Engineer: The target is a toxin from Elstera, possibly just one domain of it: MARVIVSPEARNTLKNIEYYSTQNWGEARAIAYLRQMFHAFDLLAENPELGRYRADLPPPYLAYSVGSHLIVYRYDQPSDQVQLLSLLHPAMDIATQVRDLLTRRLAQKRTP

The starting design is a 71-residue minibinder: QSALSEFLDFFLIVSEIDPELTNEFMRLFLKASEKGSSDEKEFLDYAKEAAKKTGSAEEILKLFEKRKKKQ

This is the structural model for those sequences.
């Protein structure tokens, strides 16, 4: 079973999702939503190929839908890691968000 | 700051310093959720108290190991 690696951007996004879910729905419903996300992460750890390639995502990134968010990740087979890049809202420009995230990662670190 | 927010802060700290433990923390939360909302709340309250009392990942890992033995 693959290890789940949470990138700095995915960490920030999870905190924002928790905050806004709690503000909009209250803690009980925010907990339920986080549970859905953790369940999705566990499913991807069990089967990293559950996600789909998309025209607005550069290879090797895959997307997997959970609730109203899109988990953007890659599977690194040599290390057996599911590397979470971010959780994006589909109403936003996916291609631009992913490009911006990848540009920041290259500027911060030469290797992922 | 709510119990959920504190738990998420802990999860993210653990995910940064010990990727091996990340999957186990996720599963402990999911397992507590399967038993019911009171067990889920108890787990989140535990994480909140640990965050207040521990400032280090090593202490979090020690508490996690103790809880793992009880399961």
């Amino acid at each position: 079973m693959a290890r789940v690696i949470v990138s700095p951007e995915a960490r920030n996004t999870l905190k924002n999702i928790e905050y806004y879910s709690t503000q909009n729905w209250g803690e009980a419903r925010a907990i339920a939503y986080l549970r859905q996300m953790f369940h999705a992460f566990d499913l991807l750890a069990e089967n990293p190929e559950l996600g789909r390639y998309r025209a607005d995502l550069p290879p090797p990134y895959l997307a997997y839908s959970v609730g109203s968010h899109l988990i953007v990740y890659r599977y690194d087979q040599p290390s057996d890691q599911v590397q979470l890049l971010s959780l994006l809202h589909p109403a936003m420009d996916i291609a631009t968000q992913v490009r911006d995230l990848l540009t920041r990662r290259l500027a911060q670190k030469r290797t992922p | 700051q709510s119990a959920l927010s504190e738990f998420l802060d802990f999860f993210l700290i653990v995910s940064e310093i010990d990727p091996e433990l990340t999957n186990e923390f996720m599963r402990l939360f999911l397992k507590a959720s399967e038993k019911g909302s009171s067990d889920e709340k108890e787990f989140l309250d535990y994480a909140k108290e640990a965050a207040k009392k521990t400032g280090s990942a090593e202490e979090i890992l020690k508490l996690f190991e103790k809880r793992k033995k009880k399961q």

How does it sit on the target?

Analyst: Every structure and binding change here is a computer prediction, not an experimental observation. The binder's first two helices make most of the contacts. On helix 1, L4, F7, L8 and F11 cover a hydrophobic patch that includes the target's V6, L14, I31, L34 and F38. On helix 2, M26, F29 and L30 gather around target F38, while N23 hydrogen-bonds to the backbone near the target's N-terminus.

Engineer: The first step is L12D, on helix 1, where the leucine rests against target R11 and K15. Does it help, hurt or make no difference?

Analyst: It is predicted to help greatly, and becomes the current lead. The aspartate forms salt bridges with both residues. Their positive charges probably make a carboxylate a better partner than a hydrocarbon side chain.

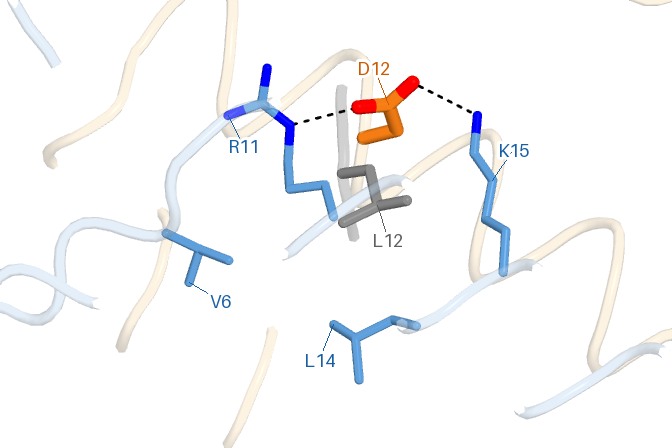
L12D beside target R11 and K15, with the old side chain gray, the new one orange and target residues blue. These views use one predicted model apiece and draw its polar contacts as dashes; the description keeps to bonds found in a majority of the models.

Engineer: In L8I/E16A/S33T, binder L8 touches target K15, E18 and L34, E16 pairs with target R11, and S33 hydrogen-bonds to target R35. Briefly, how does binding change?

Analyst: Predicted binding erodes, so the lead stays. The isoleucine keeps the same partners and the threonine adds target I31, but the alanine gives up the salt bridge. That loss is a plausible cause, though this step cannot separate the swaps.

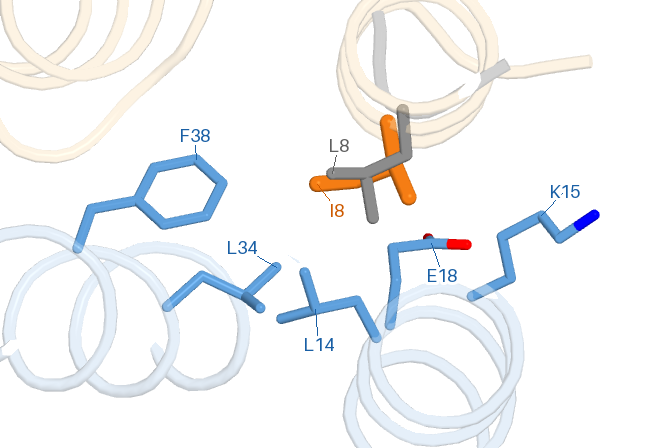
L8I with target K15, E18 and L34.

Engineer: S33T appears again in S33T/S38I/E49A. The helix 2 serine bonds to target R35, while loop residue S38 and helix 3 residue E49 have no lasting target contact. Is this variant worse than the current lead?

Analyst: No, it is predicted to bind better, and all three swaps carry forward. The threonine keeps the hydrogen bond and leans on target I31, which the new isoleucine also grazes. Extra nonpolar cover there may explain the gain, but no single swap can be credited.

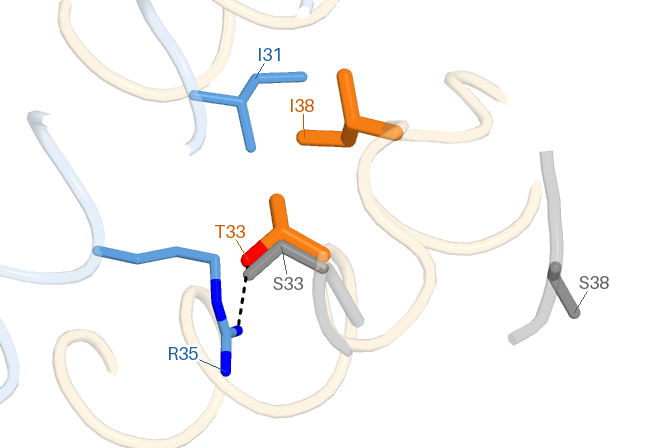
S33T and S38I with target I31 and R35.

Engineer: What happens with E16A alone, replacing the helix 1 glutamate that pairs with target R11?

Analyst: Binding is expected to go down. Alanine hardly reaches the arginine, and binder D12 stops packing against it too. The salt bridge appears to be worth keeping.

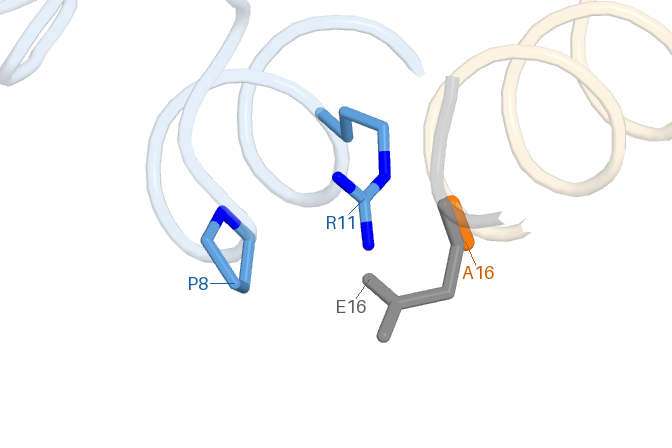
E16A with target P8 and R11.

Engineer: Binder E34, in a loop, only brushes target R35. Can E34K be regarded as beneficial?

Analyst: No, it is inconsequential in the prediction, and is not kept. Lysine makes the same glancing contact, probably too little for the reversed charge to matter.

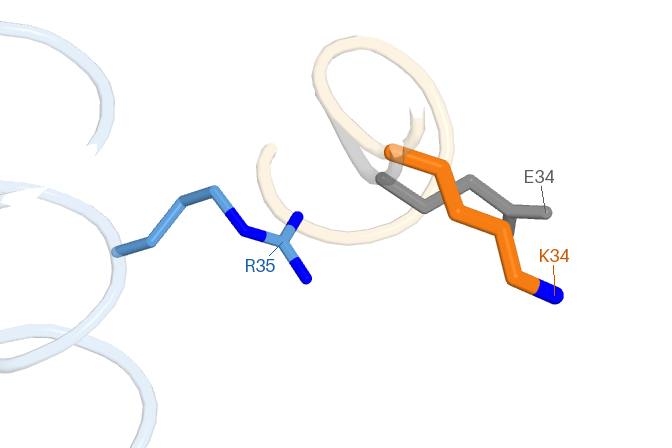
E34K with target R35.

Engineer: Next is S15G/R27Y/F29Y. Binder S15 lies against target R11, R27 grazes target D42, and F29 sits on target L34, R35 and F38. The predicted consequence?

Analyst: Decline. Binder Y29 keeps those contacts and adds a hydrogen bond to the backbone of target I31, but Y27 finds no steady partner and G15 scarcely meets the arginine. Glycine may also loosen helix 1, though the blame cannot be apportioned.

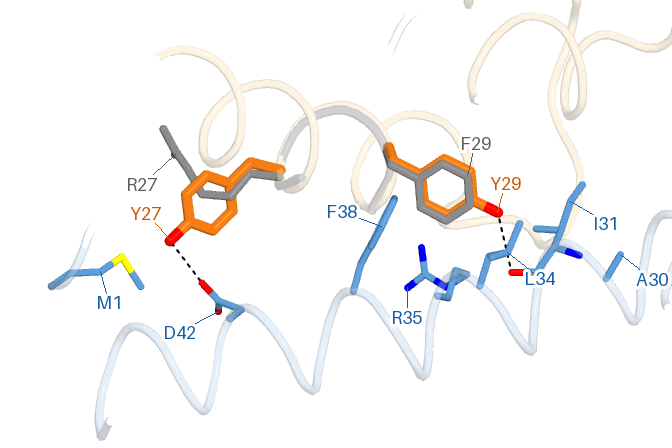
F29Y and R27Y with target I31, L34, R35, F38 and D42.

Engineer: Binder F11 nestles against target V6, L14 and F38, and N23 bonds to the backbone of target A2 and V4. How does F11H/N23D rate?

Analyst: It hurts predicted binding badly. Histidine leaves the hydrophobic patch for target R11. Aspartate gains a salt bridge with target R3 and keeps the bond to V4, but loses the one to A2. Either swap could be costly, and the new charge pair evidently does not compensate.

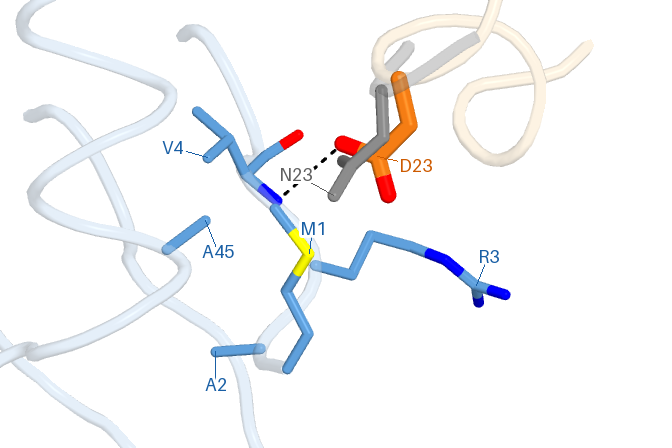
N23D with target A2, R3 and V4.

Engineer: Binder D12 bridges target R11 and K15. What does D12E do to binding?

Analyst: It weakens it in the model. Glutamate still touches R11 but forms a salt bridge only with K15, and the backbone hydrogen bond to R11 goes. The extra methylene probably moves the charge away from where it can serve both.

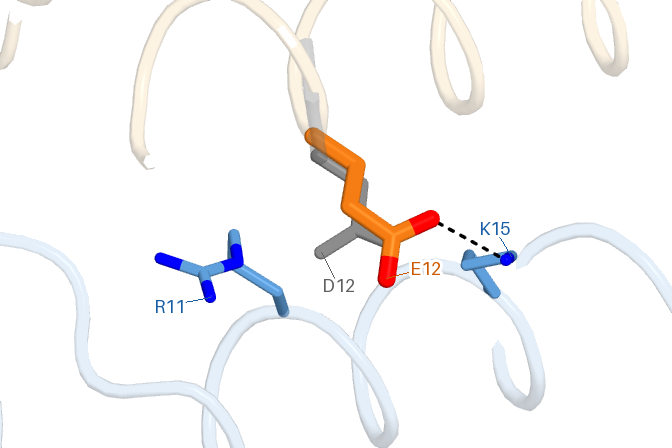
D12E with target R11 and K15.

Engineer: L4M/S5N/F11L lies entirely on helix 1. L4 contacts target E18, E27, I31 and L34, S5 skims target E18, and F11 covers target V6, L14 and F38. Is it worse than the current lead?

Analyst: Yes, it is predicted to be far worse. Methionine loses target E27, asparagine changes little, and leucine only grazes target R11 and F38. Both variants replacing binder F11 so far fare badly, which suggests the large hydrophobic ring matters, although neither isolates it.

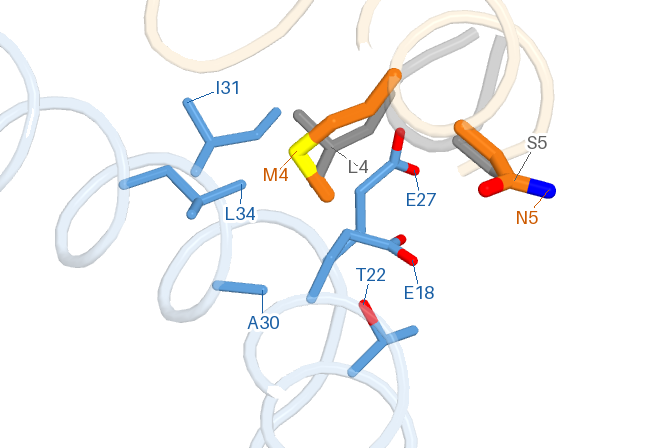
L4M and S5N with target E18, E27, I31 and L34.

Engineer: Binder E16 pairs with target R11, while R67 on helix 4 sits near the like-charged target K15. What happens to binding with E16Y/R67A?

Analyst: It likely drops sharply, by the prediction. Alanine removes the close positive charge, but tyrosine makes little contact with R11. Any relief from repulsion seems outweighed, possibly by the lost salt bridge.

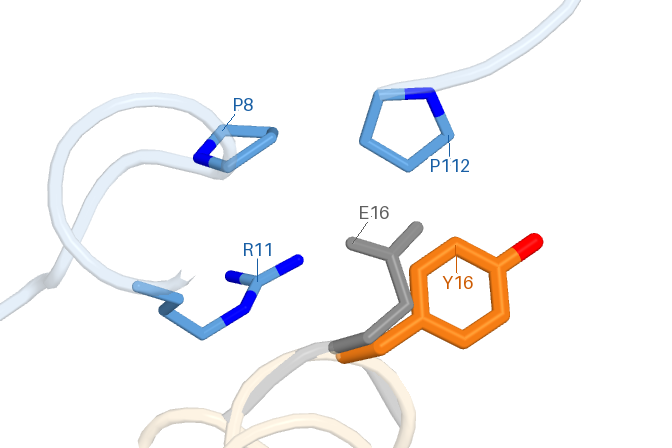
E16Y with target P8, R11 and P112.

Engineer: On helix 2, E20 lies against target R3 and forms a salt bridge with it. A51, on helix 3, has no steady target contact. Is E20D/A51V beneficial?

Analyst: Yes, it is computed to be beneficial and becomes the current lead. Aspartate keeps the bridge without the packing, and valine stays off the target. The contacts don't explain the gain, which could come from either swap.

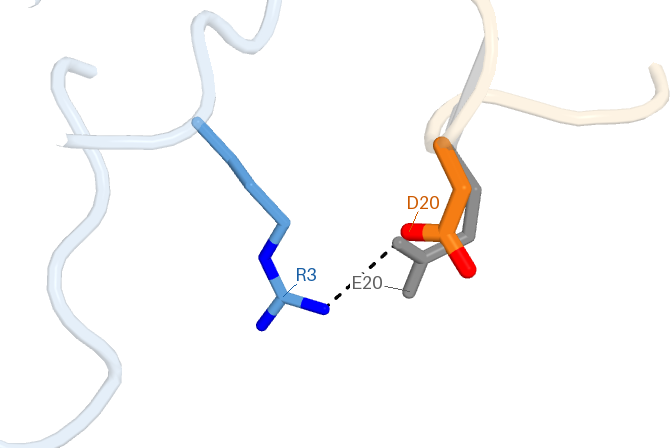
E20D with target R3.

Engineer: E16K reverses the charge of the glutamate paired with target R11. A verdict on the result?

Analyst: Decline, and the predicted drop is large. Lysine rests against the arginine but cannot form the salt bridge, so attraction presumably gives way to repulsion.

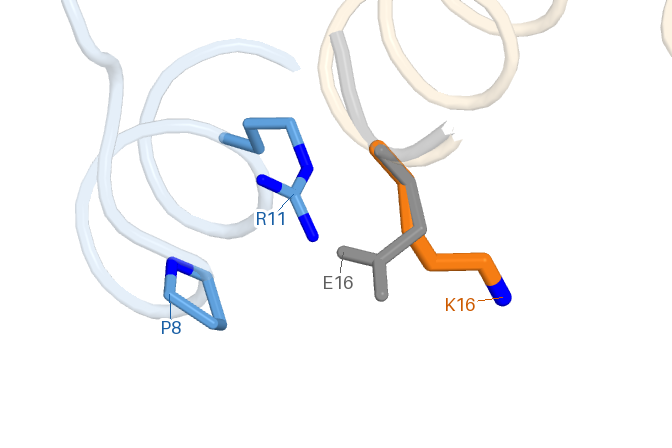
E16K with target P8 and R11.

Engineer: And E16R, replacing that same partner of target R11: helpful, harmful or neutral?

Analyst: Harmful in the model, though less so than lysine. The two arginines touch, bringing like charges close. Every replacement at binder position 16 loses the salt bridge, which is the likeliest common cause.

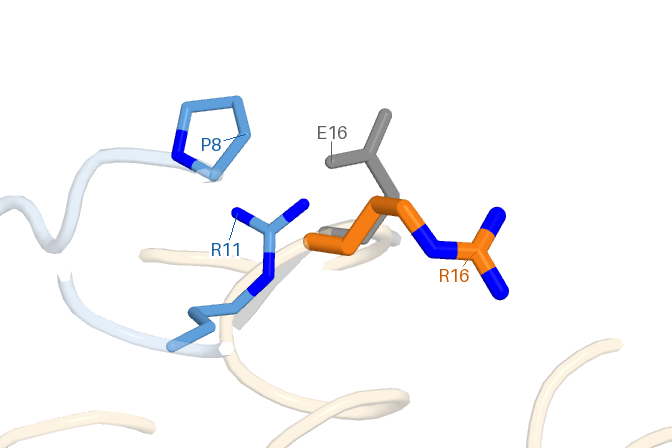
E16R with target P8 and R11.

Engineer: Binder N23 touches target R3 and V4 and hydrogen-bonds to the backbone of A2 and V4. How does N23I change binding?

Analyst: It erodes modelled binding. Isoleucine contacts target M1 and V4, but its side chain cannot make hydrogen bonds. This stretch of backbone seems to suit an amide, which can both donate and accept them.

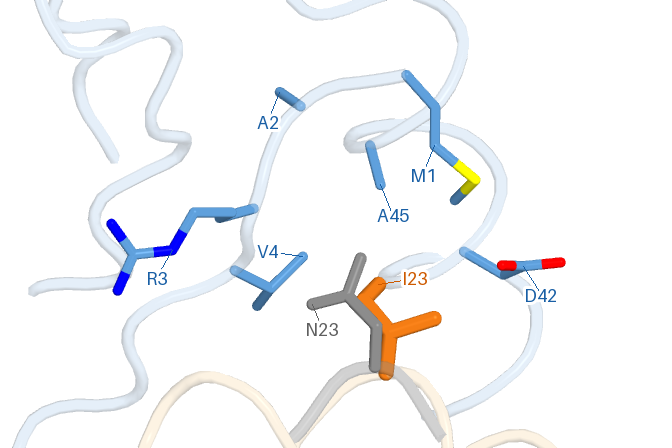
N23I with target M1, A2, R3 and V4.

Engineer: Binder T33 sits against target I31 and R35 and hydrogen-bonds to the latter. Is T33E worse than the current lead?

Analyst: Yes, predicted binding is much worse. Glutamate still touches both, but the hydrogen bonding disappears and no salt bridge replaces it. A short side chain with a hydroxyl probably fits here better than a long charged one, even beside an arginine.

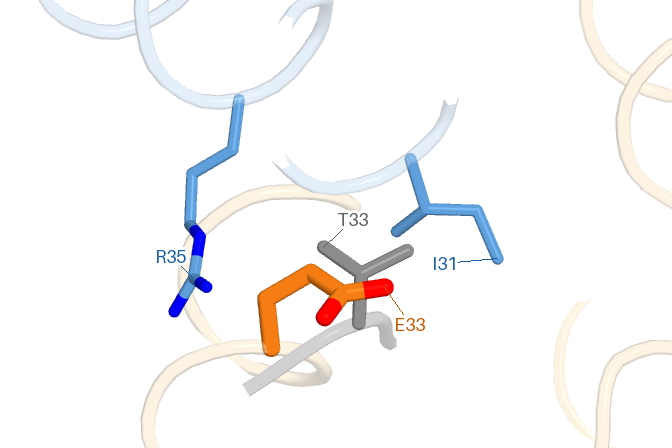
T33E with target I31 and R35.

Engineer: Now L4D/D9E/I38V. Binder L4 touches target E18, E27, I31 and L34, D9 just reaches target K15, and I38 now rests on target I31. Where does binding go?

Analyst: It is expected to fall steeply. Binder E9 gains a salt bridge with K15, but D4 puts negative charge near both target glutamates, and V38 loses hold of I31. Repulsion and lost hydrophobic contact may both contribute.

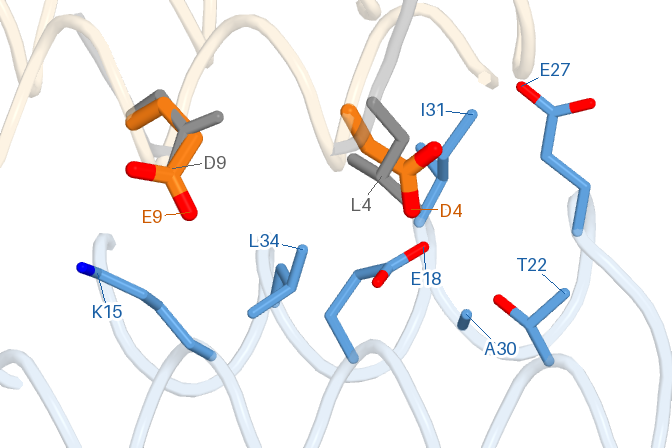
L4D and D9E with target K15, E18, E27, I31 and L34.

Engineer: Binder L8 contacts target K15, E18 and F38, S15 touches target R11, and R27 now pairs with target D42. Can L8R/S15E/R27N be considered beneficial?

Analyst: No, it is predicted to be highly detrimental. Binder R8 pairs with target E18, and E15 with target R11 and K15. However, the bridge to D42 goes, and binder F11 comes away from target V6, L14 and F38. New salt bridges appear to be a poor trade for that packing.

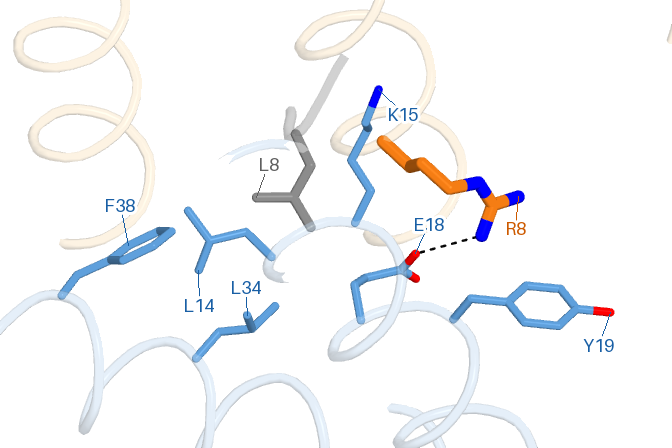
L8R with target L14, K15, E18 and F38.

Engineer: I38K changes only the loop isoleucine lying on target I31. The consequence?

Analyst: Decline, computed to be severe. Lysine makes no stable target contact, and farther off, binder L8 and M26 lose target F38 and D42 respectively. The isoleucine may help seat the whole binder.

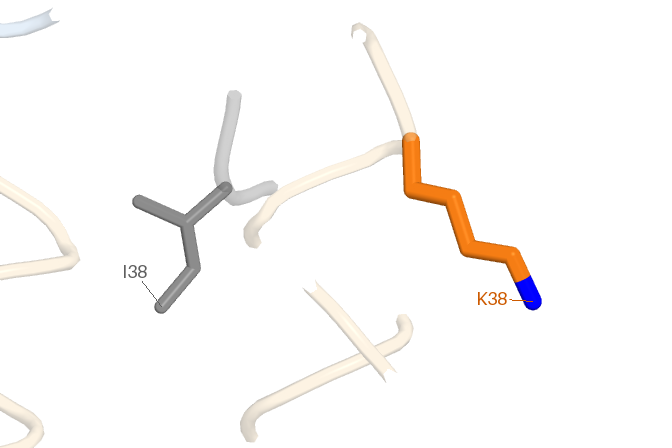
I38K, with the old binder laid onto the new pose and no target residue close enough to draw.

Engineer: In L8K/P19W/G36R, binder L8 lies against target K15, E18 and F38. P19, on helix 2, skims target V4 and I5, and loop residue G36 skims target A28 and I31. Helps, hurts or neutral?

Analyst: It hurts greatly in the prediction. The variant has no reliable placement on the target, so contacts cannot explain the result.

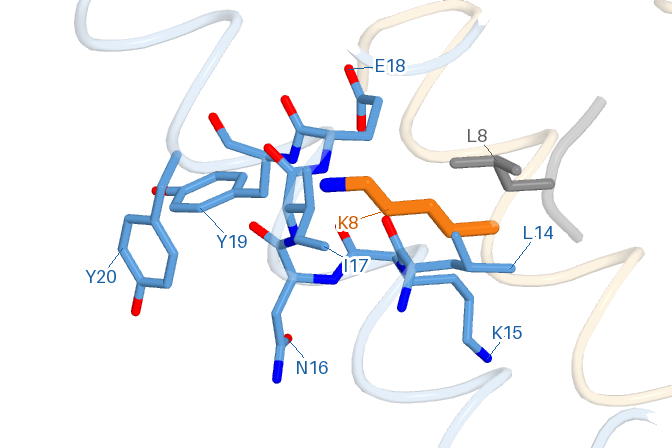
L8K, with the variant laid onto the earlier design's pose, beside target L14, K15 and E18.

Engineer: Which design comes out best overall?

Analyst: The one carrying L12D/E20D/S33T/S38I/E49A/A51V. It is predicted to bind far better than the start, with a confidently modelled interface. Its sequence is: QSALSEFLDFFDIVSEIDPDLTNEFMRLFLKATEKGSIDEKEFLDYAKAAVKKTGSAEEILKLFEKRKKKQ

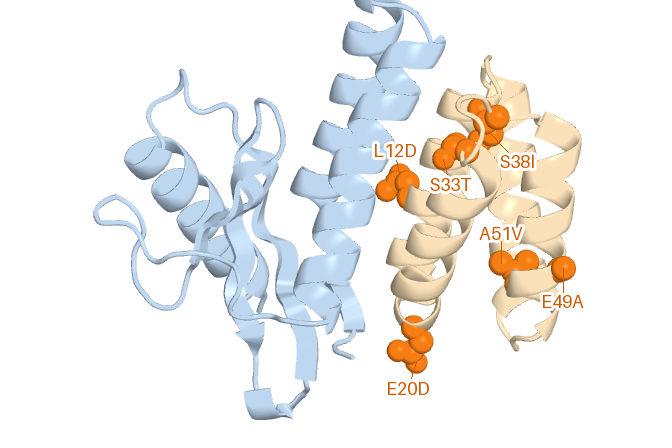
The final complex, with the target pale blue, the binder pale orange and side chains that differ from the start as orange spheres.

Engineer: So what does this target want from a binder?

Analyst: The predictions favor well-placed acids facing target R11 and K15. The clearest evidence is for aspartate at binder position 12, where it beats leucine and glutamate, and for glutamate at 16. Binder D20 and R27 add bridges to target R3 and D42, though their separate value is untested.

They also favor compact hydrogen-bonding side chains: asparagine at 23 for the backbone of target A2 and V4, and a hydroxyl, as in threonine, at 33 for target R35.

The hydrophobic contact comes from binder L4, L8, F11, M26, F29 and L30, spread over the surface around target L34 and F38, with binder I38 on target I31. Of these, only I38 is swapped alone, so the case for a large ring at 11 rests on combined swaps.

The predictions argue against positive charge at binder positions 16 or 38, glutamate at 33, isoleucine at 23, and probably an acid at 4. They also discourage adding salt bridges at the expense of hydrophobic packing.